Shaping a nanobody against a Listeria carrier domain-containing protein

We begin with a 124-residue nanobody set against a carrier domain-containing protein from Listeria, possibly just one domain of it.

Target sequence: METRQKELLYDLLKEFPEYIDEIEKNGINNLNSESVEKIIDILLTAFTNYGLEDDDEPNKYGLEIEDLIDIVNDAD

Starting nanobody: QVQLVESGGGLVQAGGSLRLSCAASERTLKFKAMGWFRQAPGKEREFVAAIKTVGDRTDYADSVKGRFTISRDNNKNTISLQMNSLKPEDTAVYYCAASNSRYDVSDEEKYAHWGQGTQVTVSS

Here is the predicted structure of the unmutated complex.
Amino acid sequence: METRQKELLYDLLKEFPEYIDEIEKNGINNLNSESVEKIIDILLTAFTNYGLEDDDEPNKYGLEIEDLIDIVNDAD
Amino acid sequence: QVQLVESGGGLVQAGGSLRLSCAASERTLKFKAMGWFRQAPGKEREFVAAIKTVGDRTDYADSVKGRFTISRDNNKNTISLQMNSLKPEDTAVYYCAASNSRYDVSDEEKYAHWGQGTQVTVSS
């Protein structure tokens, strides 16, 4: 996970420090299943709220969120 | 090993409706796209509909647009195809498929996993 990707992820998780702590302690690839589900829900909410153009194509932010979802999904 | 199992096929009169389901052995969000393809007797398999799992973004073949709706179901392991205003030309075996790519979702070569198919027969 690149530095820019990590910064974006942690900004999105700022109200959920327990997930940041789990990533720091165990690594992104060792998240428990419940944490993966919750983090993906947070990312999906950001994607649908801010990541799409009017034609349902992802904007730049949406593409970054999509990549984060893929990273978290592969961790499971 | 990924498994996909279609259900909901059958015999229906023209103008009728059917809802197909595809149960996956993994959460549908694990795939980048899922879709439905169909093959009528003596014809090549053709694209029907696809859904990109992030944001549930859909694409349809022109022949079904406005009549069919693909969706990811609330249970995390299933996609569905709602087929309305069915025509005899819709008669085919319908296959569920899953892809690790968001690109060219109408291209069957992008799909790594396939179900066994379910028969849909539309009578006049």

Every structure and outcome here comes from computation rather than experiment. Numbering is sequential along each chain, not by an antibody scheme.

The nanobody presents positive side chains to an acidic, largely helical surface. In CDR1, Arg27, Lys30 and Lys32 form salt bridges with target Glu37, Asp76 and Asp70, respectively. Framework Lys76 also pairs with Glu37, while Arg57 in CDR2 and Arg102 in CDR3 share target Glu66. Binder Leu29 rests on target Ile40, and binder Val54 on target Phe47, Glu66 and Ile69. This is our current lead, and each design is built from, and compared with, whichever lead stands at the time.

Is R27K worth synthesizing if we want tighter binding?

Result: probably not, as predicted binding looks unchanged. Binder Arg27 lies against target Glu37 and forms a salt bridge, whereas lysine only grazes it. That pairing seems dispensable in this pose, and we keep the current lead.

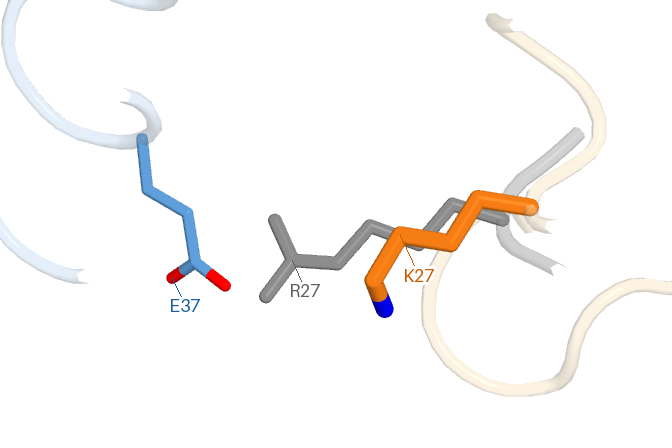
R27K beside target Glu37, with the old side chain gray, the new one orange and target residues blue. Throughout, dashed lines are the polar contacts of just the one model drawn; a bond that most other predictions lack is treated as absent in the text.

Consider L29S with R57N. Does the pair raise, lower or preserve binding?

Result: it raises predicted binding, and both replacements enter the current lead. Binder Ser29 gives up leucine's contact with target Ile40, keeps the backbone hydrogen bond to target Asn73, and adds another to that residue, as a small hydroxyl side chain can. Binder Asn57 trades the Glu66 salt bridge for contact with target Asp56. The pose also shifts, and binder Arg27 leaves Glu37 for target Val36 and Asp76. Neither replacement can claim the gain alone.

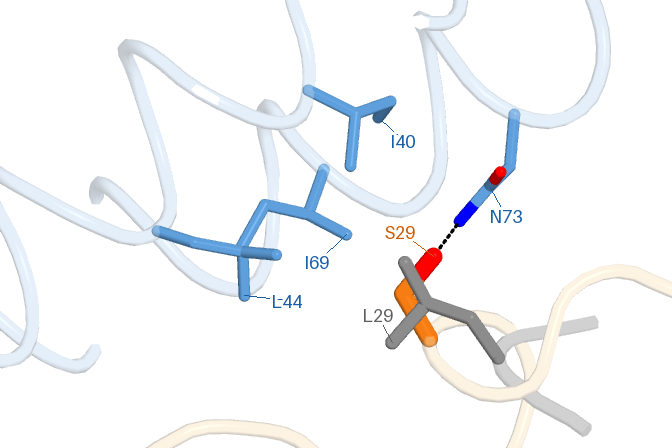
L29S among target Ile40, Leu44, Ile69 and Asn73.

What is the verdict on R27S with Y103L?

Result: unfavorable, with far weaker binding predicted. Binder Arg27 holds target Val36, Asp76 and the Asn73 backbone, while Tyr103 in CDR3 rests on target Glu57 and hydrogen-bonds to it. The variant cannot be placed reliably, perhaps because both a charge and a hydroxyl are gone.

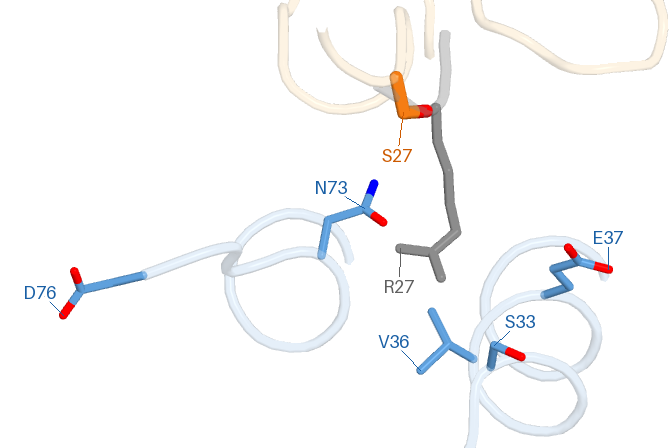
R27S near target Val36, Glu37, Asn73 and Asp76.

We need a binder at least as good as the current lead. Does R102M with Y103W clear that bar?

Result: no, it is predicted to fall far short. Binder Arg102 bridges target Asp56 and Glu66 and leans on Pro58. Methionine cannot make those salt bridges, and tryptophan lacks the hydroxyl that Tyr103 can offer target Glu57. Either loss may matter, but no dependable pose emerges to tell us.

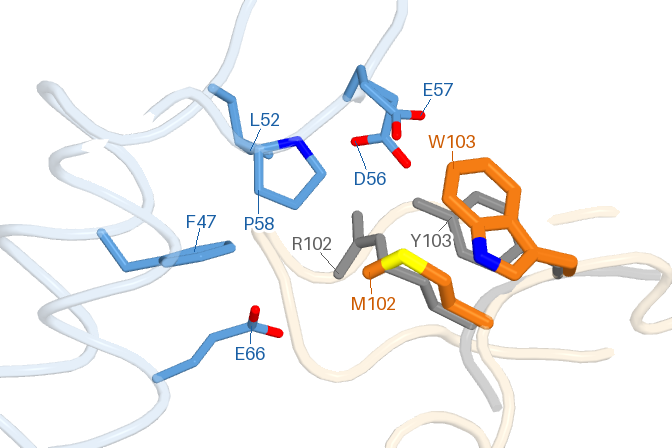
R102M and Y103W laid onto the earlier pose, near target Asp56, Glu57, Pro58 and Glu66.

What follows from K32H with Y103A?

Result: decline, and a large one in the prediction. Binder Lys32 now forms a salt bridge with target Glu66, which a shorter, mostly neutral histidine would struggle to keep. Alanine removes the ring that meets target Glu57. With the pose uncertain, both remain suspects.

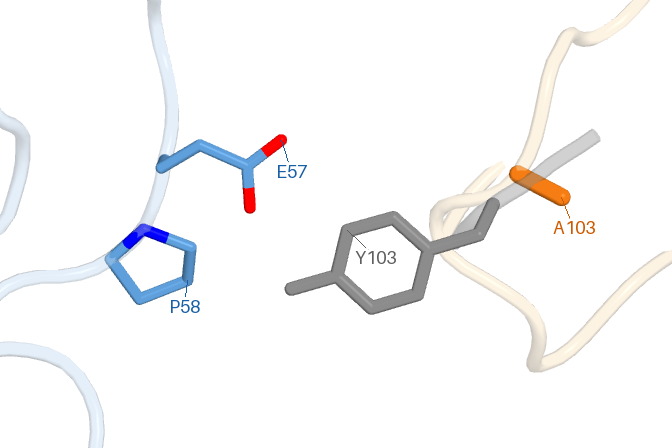
Y103A beside target Glu57 and Pro58.

Does S29D with V54F bind less or more avidly than the current lead?

Result: far less avidly, by computation, with no trustworthy pose. Aspartate brings negative charge toward an acidic target where binder Ser29 bonds to Asn73. Phenylalanine may crowd the place where binder Val54 fits against target Leu44, Phe47 and Ile69.

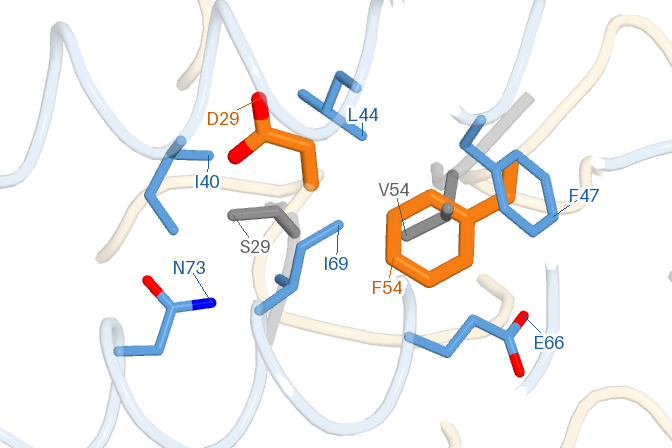
V54F and S29D among target Leu44, Phe47, Ile69 and Asn73.

Would G55V be worth making for a tighter binder?

Result: no, it is expected to bind far worse. Binder Gly55 in CDR2 only brushes target Phe47, Thr48 and Leu52. The valine variant finds no convincing placement, possibly because a side chain branched so near the backbone fits this loop poorly.

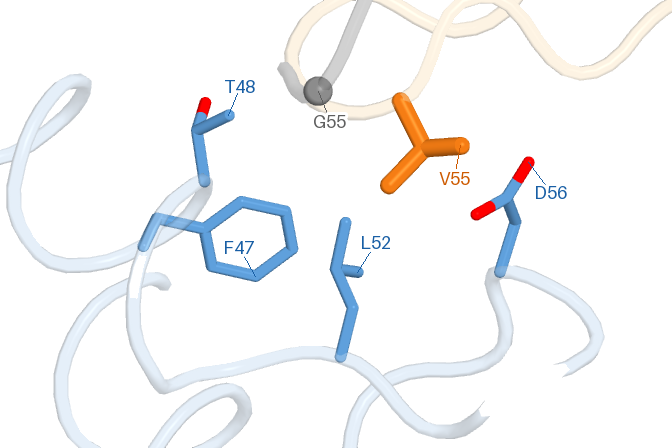
G55V near target Phe47, Thr48, Leu52 and Asp56.

Take K52G with R102K. Does binding rise, fall or hold?

Result: predicted binding falls steeply. Glycine removes the side chain by which Lys52 in CDR2 pairs with target Asp56. Lysine at binder position 102 keeps the charge but may not span target Asp56 and Glu66 as arginine does. No reliable structure is available to check this.

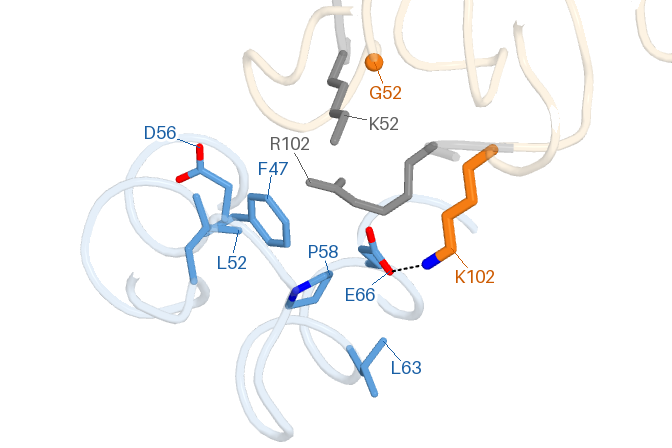
R102K and K52G near target Asp56, Pro58 and Glu66.

How should we judge R102Y?

Result: unfavorable, with much weaker computed binding and an unresolved pose. This replacement isolates binder Arg102, which pairs with target Asp56 and Glu66 and bonds to the Asp56 backbone. A neutral ring appears to be a poor substitute between two carboxylates.

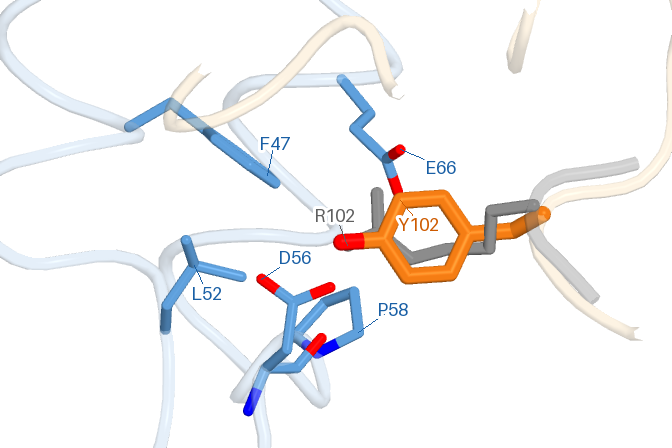
R102Y laid onto the earlier pose, near target Asp56, Pro58 and Glu66.

Does G55K at least match the current lead?

Result: yes, and it surpasses it in the prediction, so Lys55 is carried forward. Where glycine hardly reaches the target, binder Lys55 lies along target Thr48, Leu52 and Asp56, with a backbone hydrogen bond to Thr48 and a salt bridge to Asp56. Binder Lys52 loses its own Asp56 bridge, Ser29 loses its backbone bond, and Val54 exchanges target Leu44 for Leu52. Unlike valine, lysine is unbranched and ends in a charge, which plausibly lets it cross the nonpolar patch and reach the acid.

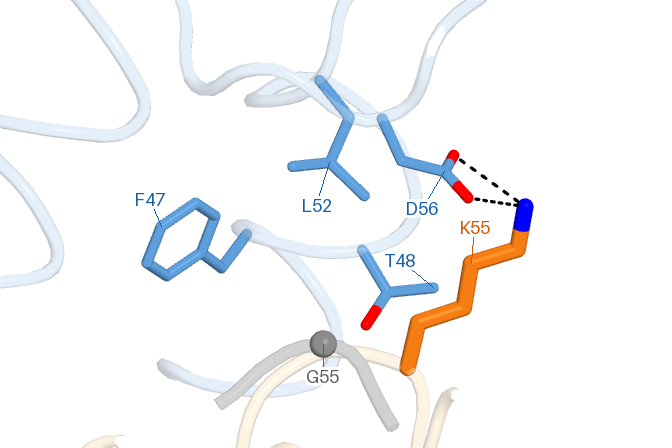
G55K near target Phe47, Thr48, Leu52 and Asp56.

What verdict describes the effect of K32H alone?

Result: decline, predicted to be large. Binder Lys32 rests against target Glu66, and with histidine there the complex has no credible pose. Even with Tyr103 intact, lysine's length or charge seems important.

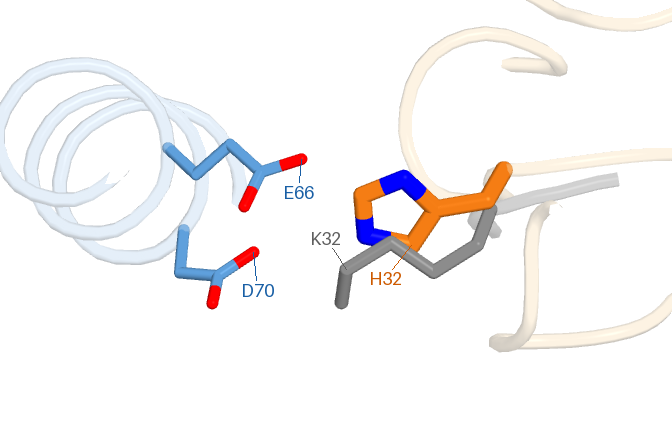
K32H beside target Glu66 and Asp70.

Does K30N with T53S hold the target more or less tightly?

Result: much less tightly, as modelled, and without a settled pose. Binder Lys30 only skims target Asn73 and Asp74, while Thr53 in CDR2 sits on target Leu44. Losing a charge and a methyl group may contribute, but these modest contacts do not explain so large a drop.

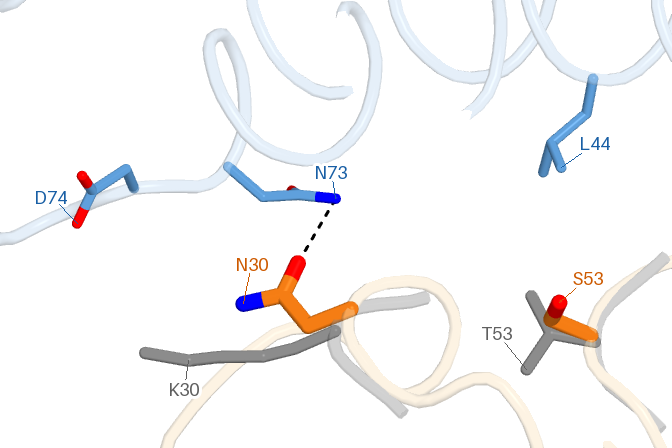
K30N and T53S near target Leu44, Asn73 and Asp74.

Should we synthesize R27E with K55E in pursuit of stronger binding?

Result: no, far worse binding is predicted. Binder Arg27 and Lys55 pair with target Asp76 and Asp56, and both charges are now reversed. Repulsion is the natural inference, although the variant's placement is uncertain.

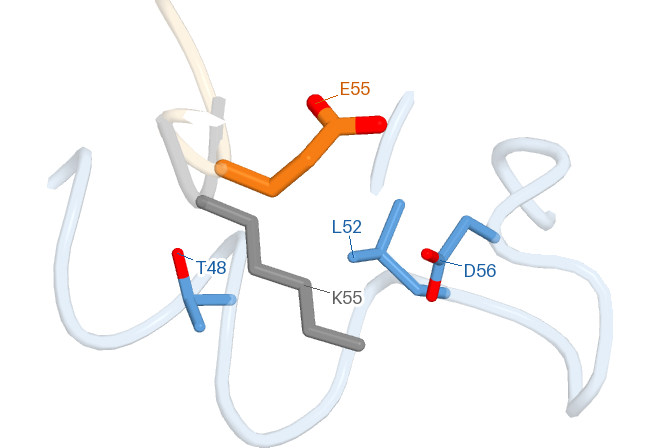
K55E laid onto the earlier pose, near target Thr48, Leu52 and Asp56.

Consider K55G with R102K. Is binding raised, lowered or preserved?

Result: greatly lowered, in the prediction. Binder Gly55 surrenders the contacts with target Thr48, Leu52 and Asp56 and merely grazes Phe47. Binder Lys102 keeps the salt bridge to target Glu66 but leaves Pro58, and CDR1 contacts rearrange. We cannot cleanly divide the cost between the replacements.

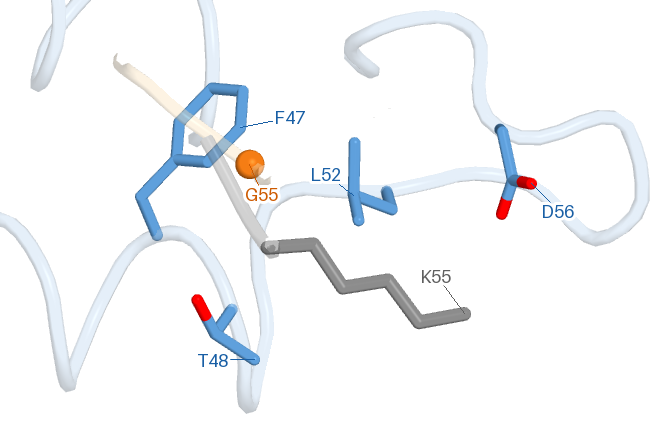
K55G near target Phe47, Thr48, Leu52 and Asp56.

What is the verdict on T53R with R102K?

Result: unfavorable, with far weaker modelled binding. Binder Arg53 retains threonine's contact with target Leu44 and adds Ile69, plus salt bridges to Glu66 and Asp70. Binder Lys102 still meets Pro58 and Glu66. Elsewhere, binder Lys32 loses Glu66 and Lys55 loses its backbone bond to Thr48. Crowding around Glu66 is possible, but the contacts do not clearly account for the outcome.

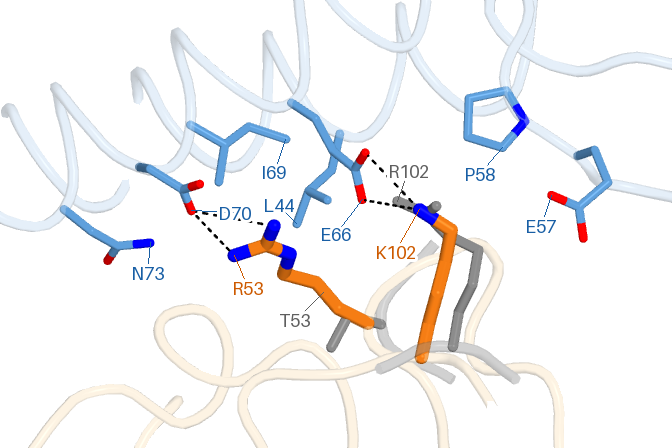
T53R and R102K among target Leu44, Pro58, Glu66, Ile69 and Asp70.

Does S29L with K55G meet the standard of the current lead?

Result: no, its predicted binding falls well short, and no secure pose appears. Restoring these starting residues removes binder Ser29's hydroxyl beside target Asn73 and Lys55's reach to target Asp56. Either could contribute.

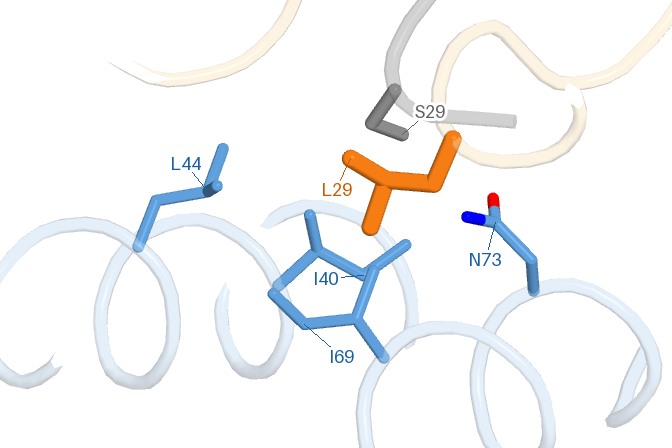
S29L laid onto the earlier pose, near target Ile40, Leu44, Ile69 and Asn73.

What comes of K32R with R102A?

Result: decline, a steep one by computation. Alanine cannot reproduce binder Arg102's hold on target Pro58 and Glu66. Arginine in place of binder Lys32, also beside Glu66, apparently does not compensate, though we have no reliable pose to inspect.

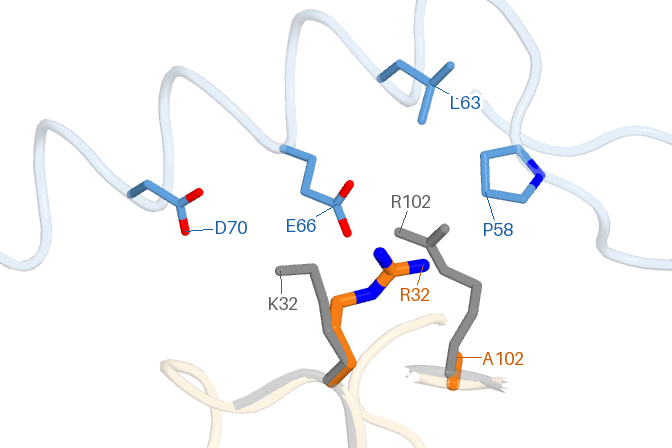
K32R and R102A laid onto the earlier pose, near target Pro58, Glu66 and Asp70.

Does S29L alone bind less or more avidly?

Result: far less avidly, in the prediction, with no dependable placement. Leucine cannot supply binder Ser29's side-chain hydrogen bond to target Asn73. Since the starting design accommodates leucine, the preference for serine probably belongs to the shifted pose.

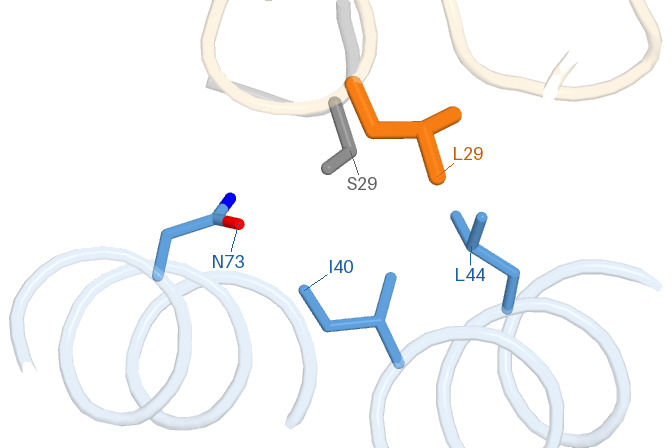
S29L beside target Ile40, Leu44 and Asn73.

The best design overall carries L29S, R57N and G55K. It is predicted to bind far better than the start, and its interface is modelled with confidence.

Final nanobody: QVQLVESGGGLVQAGGSLRLSCAASERTSKFKAMGWFRQAPGKEREFVAAIKTVKDNTDYADSVKGRFTISRDNNKNTISLQMNSLKPEDTAVYYCAASNSRYDVSDEEKYAHWGQGTQVTVSS

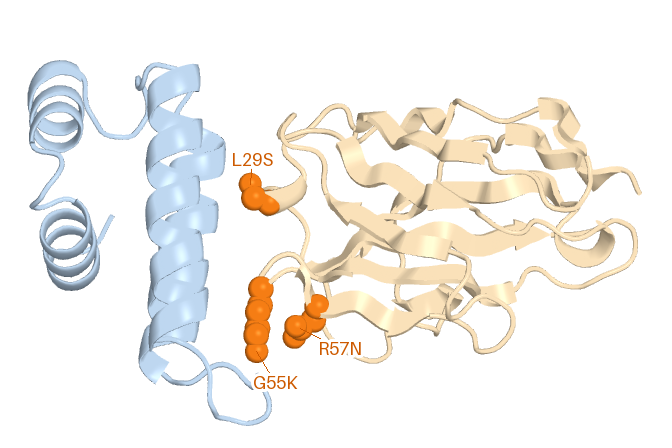
The whole final complex, with the target pale blue, the binder pale orange and the L29S, R57N and G55K side chains as orange spheres.

What, then, does this target want? The predictions favor long, positive binder side chains at particular acids: Arg27 at target Asp76, Lys55 at Asp56, Lys32 and Arg102 at Glu66, and framework Lys76 at Asp41. They favor hydrogen-bonding partners alongside these, with binder Ser29 at target Asn73, Asn57 at Asp56 and Tyr103 at Glu57. Compact binder Thr53 and Val54 cover the nonpolar patch of target Leu44, Phe47 and Leu52. Single replacements support the choices at binder positions 29, 32, 55 and 102, while the others rest on paired replacements or modelled contacts.

The predictions disfavor leucine at binder position 29 in this pose, histidine at 32, valine at 55 and tyrosine at 102. Every design that adds acidic residues or replaces Arg102 or Tyr103 also fares poorly. Yet extra positive charge is no guarantee, as the design with Arg53 shows: the predictions appear to favor charge that reaches its partner while leaving the surrounding interface largely in place.